# Mutating a nanobody against a Thioalkalivibrio cupin

The target, a cupin from Thioalkalivibrio: MRVITQNEHEFHPMGSDSDLEVCMVREAENGGISGFIRIRKGATLPRHRHIDAEETYMIKGRMDLGDGRIAQAGDYLVMDPDEVHEMVAMEDSLFFVTAHKGVEWL

The starting nanobody binder, numbered sequentially along its chain: QVQLQESGGGLVQAGGSLRLSCAASGGNLHFYTVGWFRQAPGKEREFVAASKGLIRKTYYADSVRGRFTISRDNAKNTVYLEMNSLKPEDTAVYYCAAGLFGVYDVSDPSGYKFWGQGTQVTVSS

The two are predicted to dock like this:
């Protein structure tokens, strides 16, 4: 069993500005990934394609899913393989992502 | 803001060795996939090697396997590319790149969001 406590979370930039950061907690040899994503109000999670199914749990905030739906704290999302989307933070947001394989950024 | 700085390039005779360094600021490379890419004049950019720090996994292009070694010094926030048995066809500008989350195919440059300026390696015959 491996435990990564809340006080051990390290957020690092995913892009050139500080509006989008990731705390990586798992990476697997088969390409599986898990991490926390922190994104500031108004910032975009860039357009990407999912290589395999991805599960997301909203911890804080609200995200525009790009199709008229809003995800908010407590919501659970699953993205299908090959799905392409981007998301925009309506509030400062935090969510947990886990997937069998990573994404392809477009 | 993650910034990457390559060093260690230069001119070397065929069969010689060089060690490239990629030092980072603004982010802990332990959590990043770090890749080395190279580009010769008139050619497309080519994958050389990569390291995933969290799983301690390394990857090599077939053309360099057995000759090049990627390694890390987390205390210095630096990734190295040790190049041995160098050949004239290894002549290129070598770039260090880093990607966080979503670097599924380490050979695909699109997964790397941070890039260094490059360092020239020239292997004379």
């Amino acid at each position: 069993m491996r435990v990564i406590t809340q006080n051990e979370h390290e957020f690092h930039p995913m892009g050139s500005d500080s509006d989008l950061e990731v705390c990586m907690v798992r990476e697997a040899e088969n390409g599986g990934i898990s991490g926390f994503i922190r994104i500031r109000k108004g910032a975009t999670l860039p357009r990407h394609r999912h290589i395999d199914a991805e599960e997301t749990y909203m911890i804080k905030g609200r995200m525009d899913l790009g199709d008229g739906r809003i995800a908010q704290a407590g919501d659970y999302l699953v993205m299908d393989p090959d799905e392409v989307h981007e998301m925009v933070a309506m509030e400062d947001s935090l969510f947990f992502v886990t997937a069998h394989k990573g994404v392809e950024w477009l | 803001q993650v910034q990457l700085q390559e060093s260690g390039g230069g001119l070397v005779q065929a069969g010689g060795s060089l060690r490239l360094s990629c030092a980072a600021s603004g982010g802990n490379l332990h959590f990043y996939t770090v890749g080395w890419f190279r580009q010769a004049p008139g050619k497309e950019r080519e994958f050389v090697a990569a390291s995933k720090g969290l799983i301690r996994k390394t990857y090599y292009a077939d053309s360099v396997r057995g000759r090049f070694t990627i390694s890390r010094d987390n205390a210095k926030n630096t990734v190295y590319l040790e190049m041995n048995s160098l050949k004239p066809e290894d002549t290129a500008v070598y770039y260090c790149a880093a990607g966080l989350f979503g670097v599924y195919d380490v050979s695909d440059p699109s997964g790397y969001k941070f890039w260094g300026q490059g360092t020239q390696v020239t292997v004379s015959s």

All structures and outcomes below were computed, and none was measured by experiment.

1. The first variant changed the binder's Asn28 to Phe and Phe31 to Arg, both in CDR1, and ranked far worse than the starting design. Asn28 had made a backbone hydrogen bond to target His12, while Phe31 lay against target Glu10 and His12. Arginine might seem to suit a nearby glutamate, but the variant could not be placed reliably on the target. The starting design remained the incumbent, the design to beat.

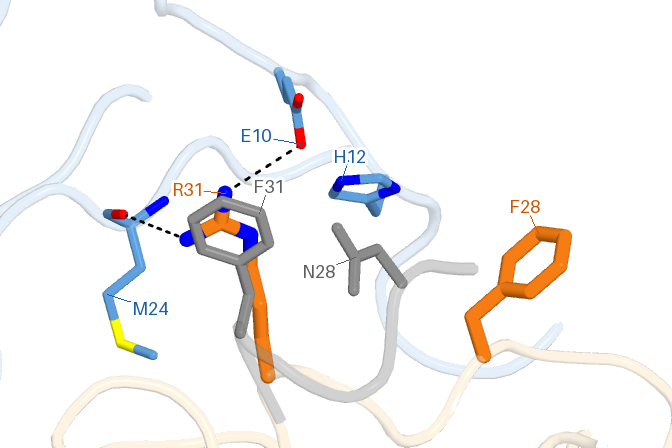
Phe31 to Arg and Asn28 to Phe near target Glu10, His12 and Met24, with old side chains gray, new ones orange and target residues blue. Throughout, dashed lines are the polar contacts of just the one model drawn; the text counts only contacts that most of the models share.

2. With Gly26 to Ser, Phe31 to Trp, Leu54 to Pro and Phe101 to Asp, the modelled interface deteriorated severely, leaving no dependable binding geometry. Phe101, in CDR3, had sat among target Met14, Val22, Met24, Ile33, Ile37 and Val97. Burying a carboxylate in such hydrophobic surroundings is costly, which makes Asp101 a likely culprit, although its effect was not isolated.

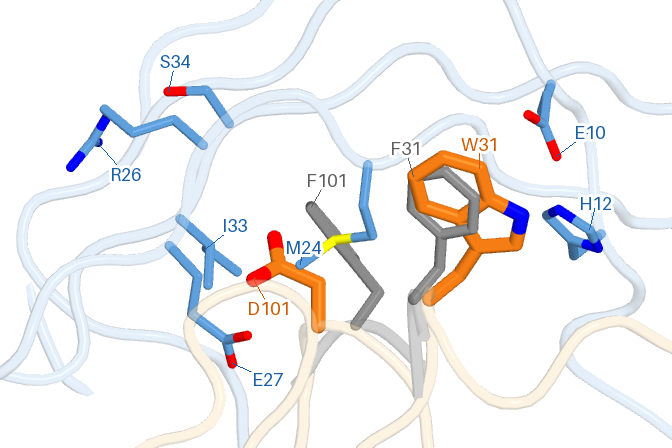
Phe101 to Asp and Phe31 to Trp, overlaid on the earlier pose, with target Glu10, His12, Met24 and Ile33.

3. Asn28 to Ser, Tyr32 to Arg, Arg56 to Gly and Tyr104 to Lys together ranked much worse. Binder Arg56 had no persistent partner, but Tyr32 had rested on target His12 and hydrogen-bonded to the Pro13 backbone, and Tyr104 had met target Gly31, Ile51 and Lys101. Trading both rings for flexible, charged chains may explain why no convincing complex emerged.

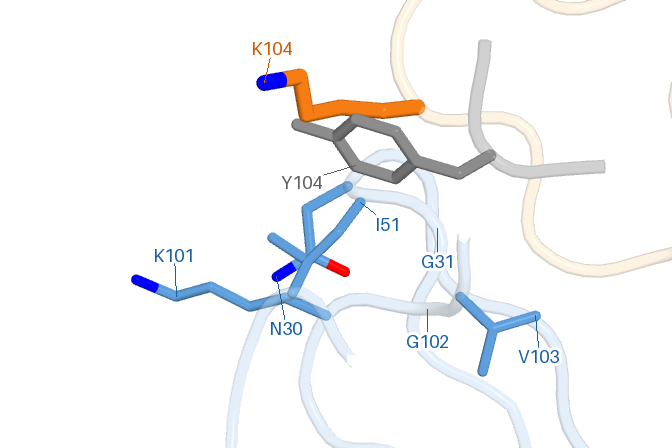
Tyr104 to Lys, with target Gly31, Ile51 and Lys101.

4. Phe31 to Leu, made alone, ranked far worse, and the binder's position became uncertain. Leucine is also hydrophobic, but lacks the flat ring that had lain against target Glu10 and His12. Hydrophobicity alone was apparently insufficient here.

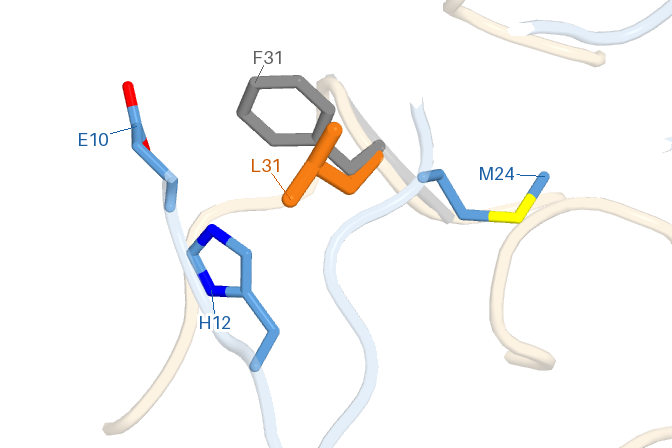
Phe31 to Leu, overlaid on the earlier pose, with target Glu10, His12 and Met24.

5. The next variant carried Tyr32 to Asn, Leu54 to Phe, Leu100 to Trp and Tyr104 to Arg, and the modelled interface deteriorated sharply. Leu54 had touched target Met24 and Glu27, and Leu100 had fitted against target His12, Val22 and Met24. Tryptophan may have crowded that space, and both tyrosine rings were gone, but without a trustworthy pose the cause stayed open.

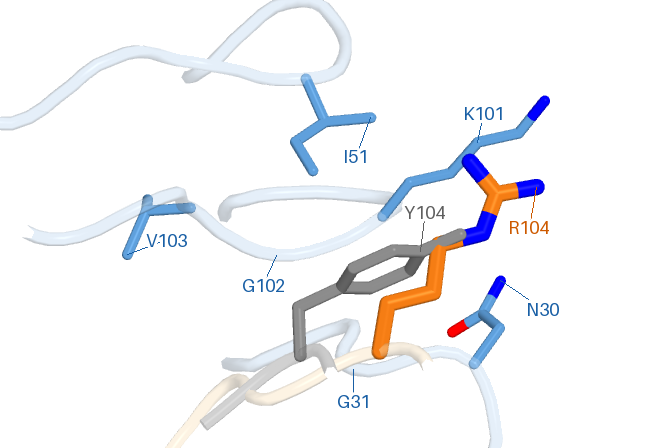
Tyr104 to Arg beside target Gly31, Ile51 and Lys101.

6. Phe114 to Leu, at the end of CDR3, ranked better and became the incumbent. The phenylalanine had covered target Pro13, Met14 and Gly15; leucine sat further along that loop, on Gly15 and Ser16. The binder's neighboring Lys113 also gained contact with target Met14, suggesting that the smaller side chain let this stretch settle more comfortably.

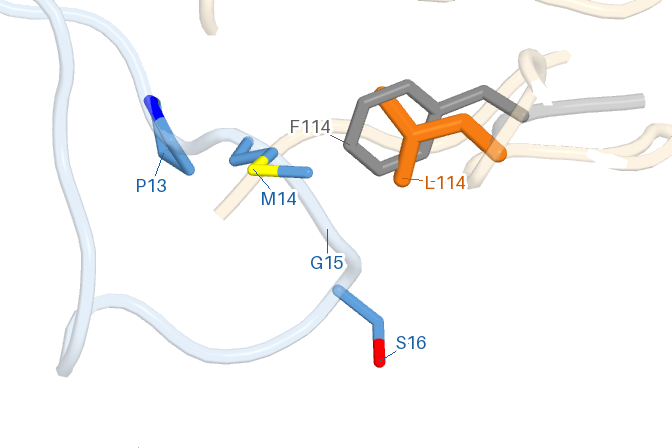
Phe114 to Leu along target Pro13, Met14, Gly15 and Ser16.

7. Combining Lys52 to Leu with Tyr104 to Thr gave a variant that ranked far below the incumbent and had no well-defined placement. Lys52, in CDR2, had formed a salt bridge with target Glu27, which leucine cannot do. Threonine was probably too short to replace the tyrosine's reach across target Asn30, Ile51, Lys101 and Gly102. Either loss could have mattered.

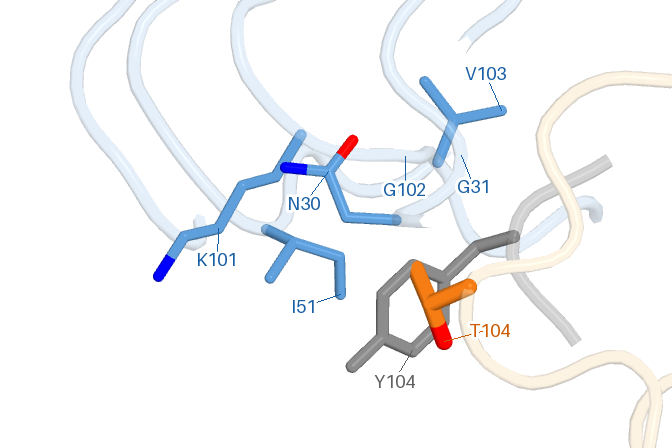
Tyr104 to Thr, with target Asn30, Ile51, Lys101 and Gly102.

8. Lys52 to Ser with Lys113 to Phe ranked worse. Phe113 kept the lysine's contacts with target Met14 and Trp105 and added Pro46, all reasonable partners for a ring. Ser52, however, only grazed target Glu27. Losing that salt bridge plausibly outweighed the extra packing, even though binder Leu54 picked up a backbone hydrogen bond to the same glutamate.

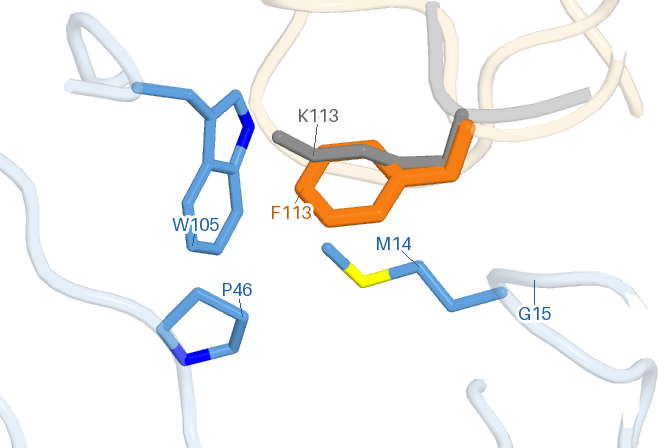
Lys113 to Phe among target Met14, Pro46 and Trp105.

9. Under Phe31 to Gln, Tyr104 to Phe, Ser110 to Leu and Lys113 to Asn, the modelled interface deteriorated greatly. Gln31 hydrogen-bonded to the backbone of target Met24 but left Glu10. Phe104 lost target Gly102, and Asn113 lost target Met14. Leu110 lay against target Glu104 and kept a hydrogen bond to Trp105, now backbone to backbone. The salt bridge from binder Lys52 vanished too, although that residue was unchanged. The new contacts apparently could not offset these scattered losses.

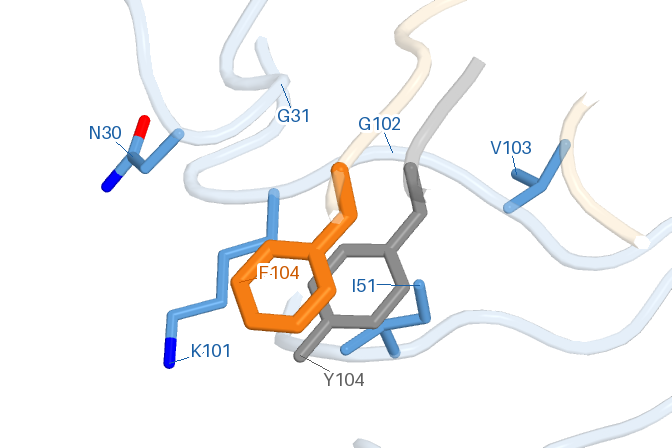
Tyr104 to Phe near target Asn30, Ile51, Lys101 and Gly102.

10. Asn28 to Thr, Gly53 to Leu, Tyr104 to Lys and Leu114 to Phe ranked far worse, yielding no credible complex. The last mutation undid the earlier gain, and Lys104 put a positive charge where the tyrosine had met target Lys101. Binder Asn28 had touched target His12, whereas Gly53 had no regular contact, though a bulky replacement could have strained CDR2. These effects could not be separated.

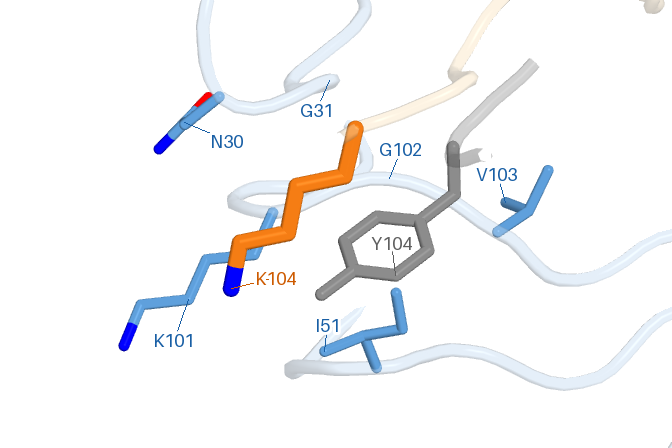
Tyr104 to Lys, with target Asn30, Ile51 and Lys101.

11. A variant with Gly27 to Arg, Thr33 to Asn, Ile55 to Leu and Tyr104 to Phe ranked much worse, and its pose was unresolved. Binder Gly27 and Thr33 had only brushed target His12 and Glu27, respectively, while Ile55 had lain along target Glu27, Ala28 and Glu29. Position 104 kept its ring and lost just a hydroxyl. The old contacts offered no clear explanation for so large a drop.

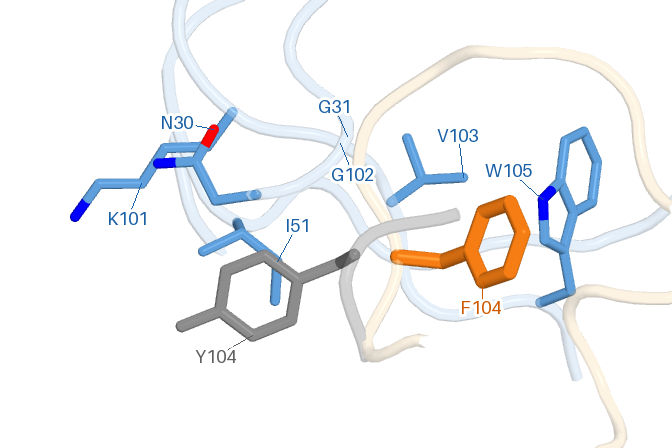
Tyr104 to Phe, overlaid on the earlier pose, with target Asn30, Ile51, Lys101 and Gly102.

12. After Phe31 to His and Gly102 to Ile, the modelled interface deteriorated markedly. His31 stayed on target His12 but gave up Glu10. In CDR3, Gly102 had made a backbone-to-backbone hydrogen bond with target Val103; isoleucine lost it and merely skimmed target Glu27. A bulky, branched side chain may have prevented the close approach that this bond required.

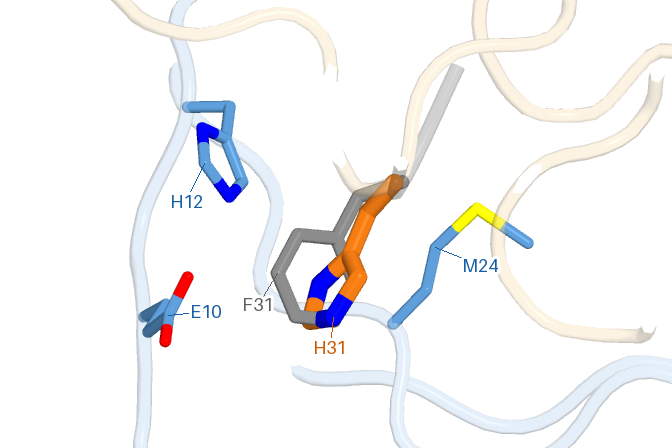
Phe31 to His beside target Glu10, His12 and Met24.

13. Leu54 to Phe together with Leu100 to Ile ranked better, and both were carried forward in a new incumbent. Leu54 had been touching only target Met24, whereas the broader ring extended along the strand to Val25 and Arg26. Ile100 kept target Met14 and Val22 but released His12 and Met24. Wider coverage by Phe54 is a plausible source of the gain, though neither mutation was tested alone.

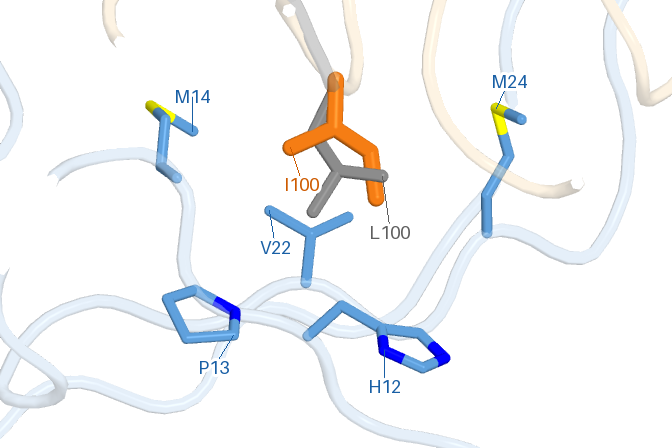
Leu100 to Ile, with target His12, Met14, Val22 and Met24.

14. Phe31 to Leu, Lys52 to Thr, Phe54 to Tyr and Leu114 to Ser ranked far worse and could not be docked with any certainty. Leu31 had already been damaging by itself, and Thr52 removed the charge paired with target Glu27. Those liabilities obscured any effect of adding a hydroxyl at position 54, by target Met24, or shortening the side chain that met target Gly15 and Ser16.

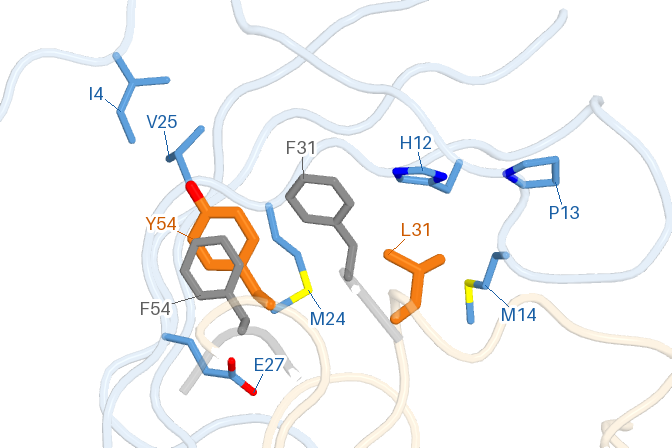
Phe54 to Tyr and Phe31 to Leu, with target His12, Met24, Val25 and Glu27.

15. With only Lys52 to Asn, the modelled interface deteriorated so far that no reliable pose remained. Asparagine is polar, but shorter and uncharged, so it cannot reproduce the salt bridge to target Glu27. This single mutation supported the inference that losing the same ion pair had hurt the leucine, serine and threonine variants.

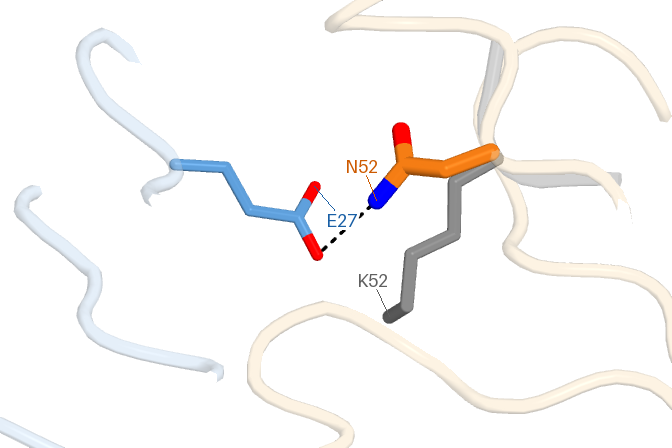
Lys52 to Asn opposite target Glu27.

16. Ile55 to Leu, Gly102 to Ser, Asp108 to Leu and Lys113 to Phe improved the modelled interface, and all four entered the incumbent. Leu55 added target Ala28 to its contacts with Glu27 and Glu29. Where glycine had by now made only glancing contact, the small, polar Ser102 lay against target Ile33 and hydrogen-bonded to the Val103 backbone and, through its own backbone, to Trp105. Leu108 hardly met target Glu104, but removed the negative charge that had sat beside it. Phe113 again added target Pro46 to Met14 and Trp105, this time with binder Lys52 intact. Each change made chemical sense, but the credit belonged to the set.

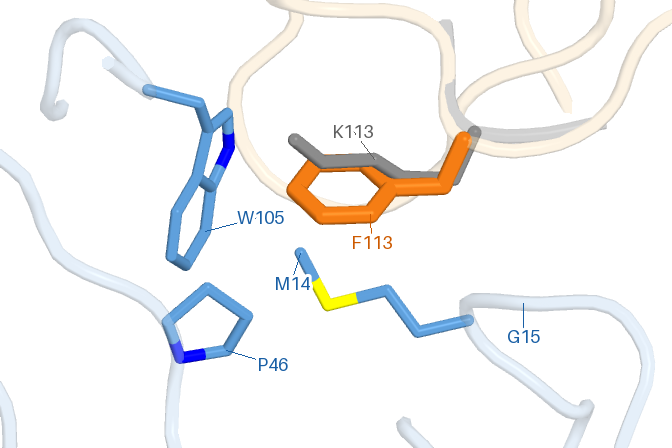
Lys113 to Phe against target Met14, Pro46 and Trp105.

17. Phe31 to His, now on its own, ranked about level with the incumbent, which was retained. His31 touched target Glu10, His12 and Met24 only lightly, but binder His30 gained a hydrogen bond to Glu10 and Gln1 met target Ser16, perhaps compensating. The result cast suspicion on Ile102 in variant 12, although the surrounding sequence had changed since then.

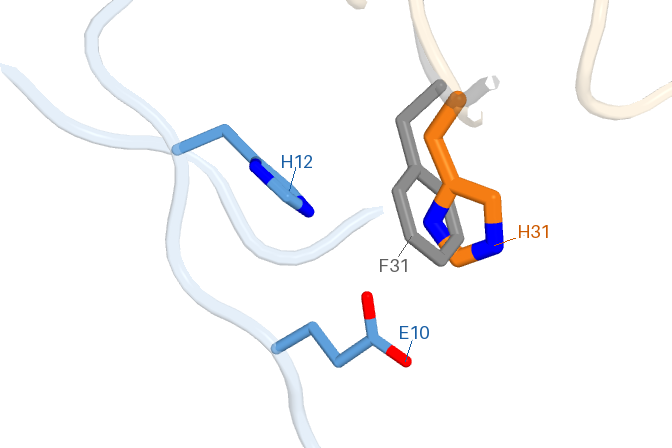
Phe31 to His near target Glu10 and His12.

18. Tyr32 to Phe ranked far worse. Removing the hydroxyl cost the hydrogen bond to the backbone of target Pro13, and the ring lost its contact with His12. Other losses followed: binder Phe31 left target Glu10, Phe101 lost its backbone hydrogen bond to target Trp105, and Ser102 left target Ile33. The hydroxyl therefore seemed to help position both CDR1 and CDR3.

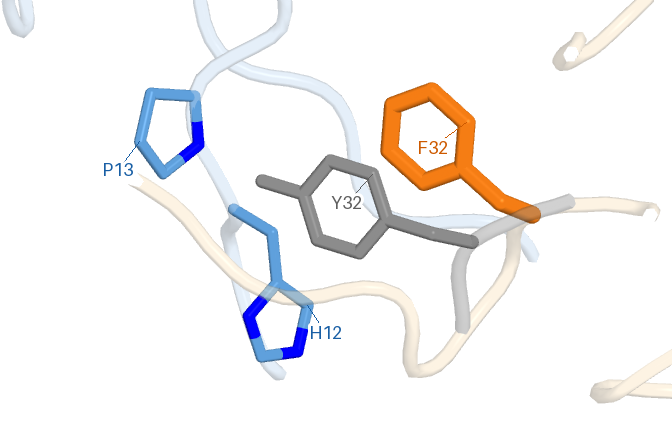
Tyr32 to Phe beside target His12 and Pro13.

The best design overall was variant 16, which ranked far better than the start and had a confidently predicted interface. It carried Leu54 to Phe, Ile55 to Leu, Leu100 to Ile, Gly102 to Ser, Asp108 to Leu, Lys113 to Phe and Phe114 to Leu.

Its sequence: QVQLQESGGGLVQAGGSLRLSCAASGGNLHFYTVGWFRQAPGKEREFVAASKGFLRKTYYADSVRGRFTISRDNAKNTVYLEMNSLKPEDTAVYYCAAGIFSVYDVSLPSGYFLWGQGTQVTVSS

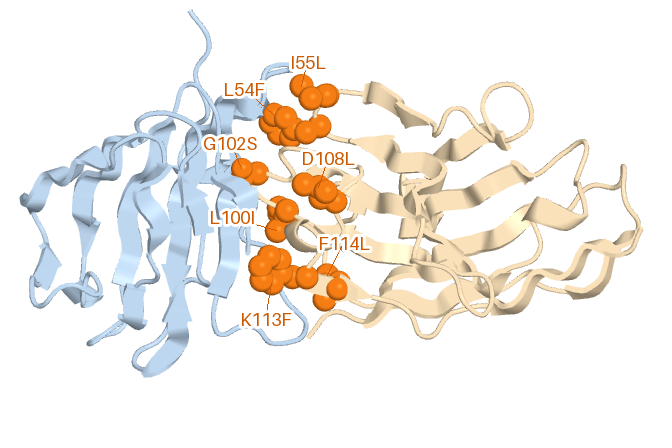
The final complex, with the target pale blue, the binder pale orange and side chains that differ from the start as orange spheres.

For this target, the predictions most clearly favored keeping two polar anchors on the binder: Lys52, paired with target Glu27, and Tyr32, hydrogen-bonded to the target's Pro13 backbone. Binder position 31 appeared to need a compact aromatic ring near target Glu10 and His12, with Phe retained and His tolerated in the final background. In CDR3, the modelled hydrophobic core relied on Ile100 and Phe101, the latter reaching target Val22, Ile33, Ile37 and Val97. Tyr104, by target Ile51 and Lys101, also seemed worth keeping, since every variant replacing it ranked far worse, though it was never mutated alone.

Around these anchors, the predictions favored Leu114 against target Gly15 and Ser16. With evidence only from combinations, they also favored Phe54 and Leu55 along the target from Met24 to Glu29, a small hydrogen-bonding Ser102, a neutral residue at 108, and Phe113 against target Met14, Pro46 and Trp105. They argued against removing the charge at 52, the hydroxyl at 32 or the ring at 31 and, more tentatively, against a charge at 101, bulk at 102 or an acidic side chain facing target Glu104.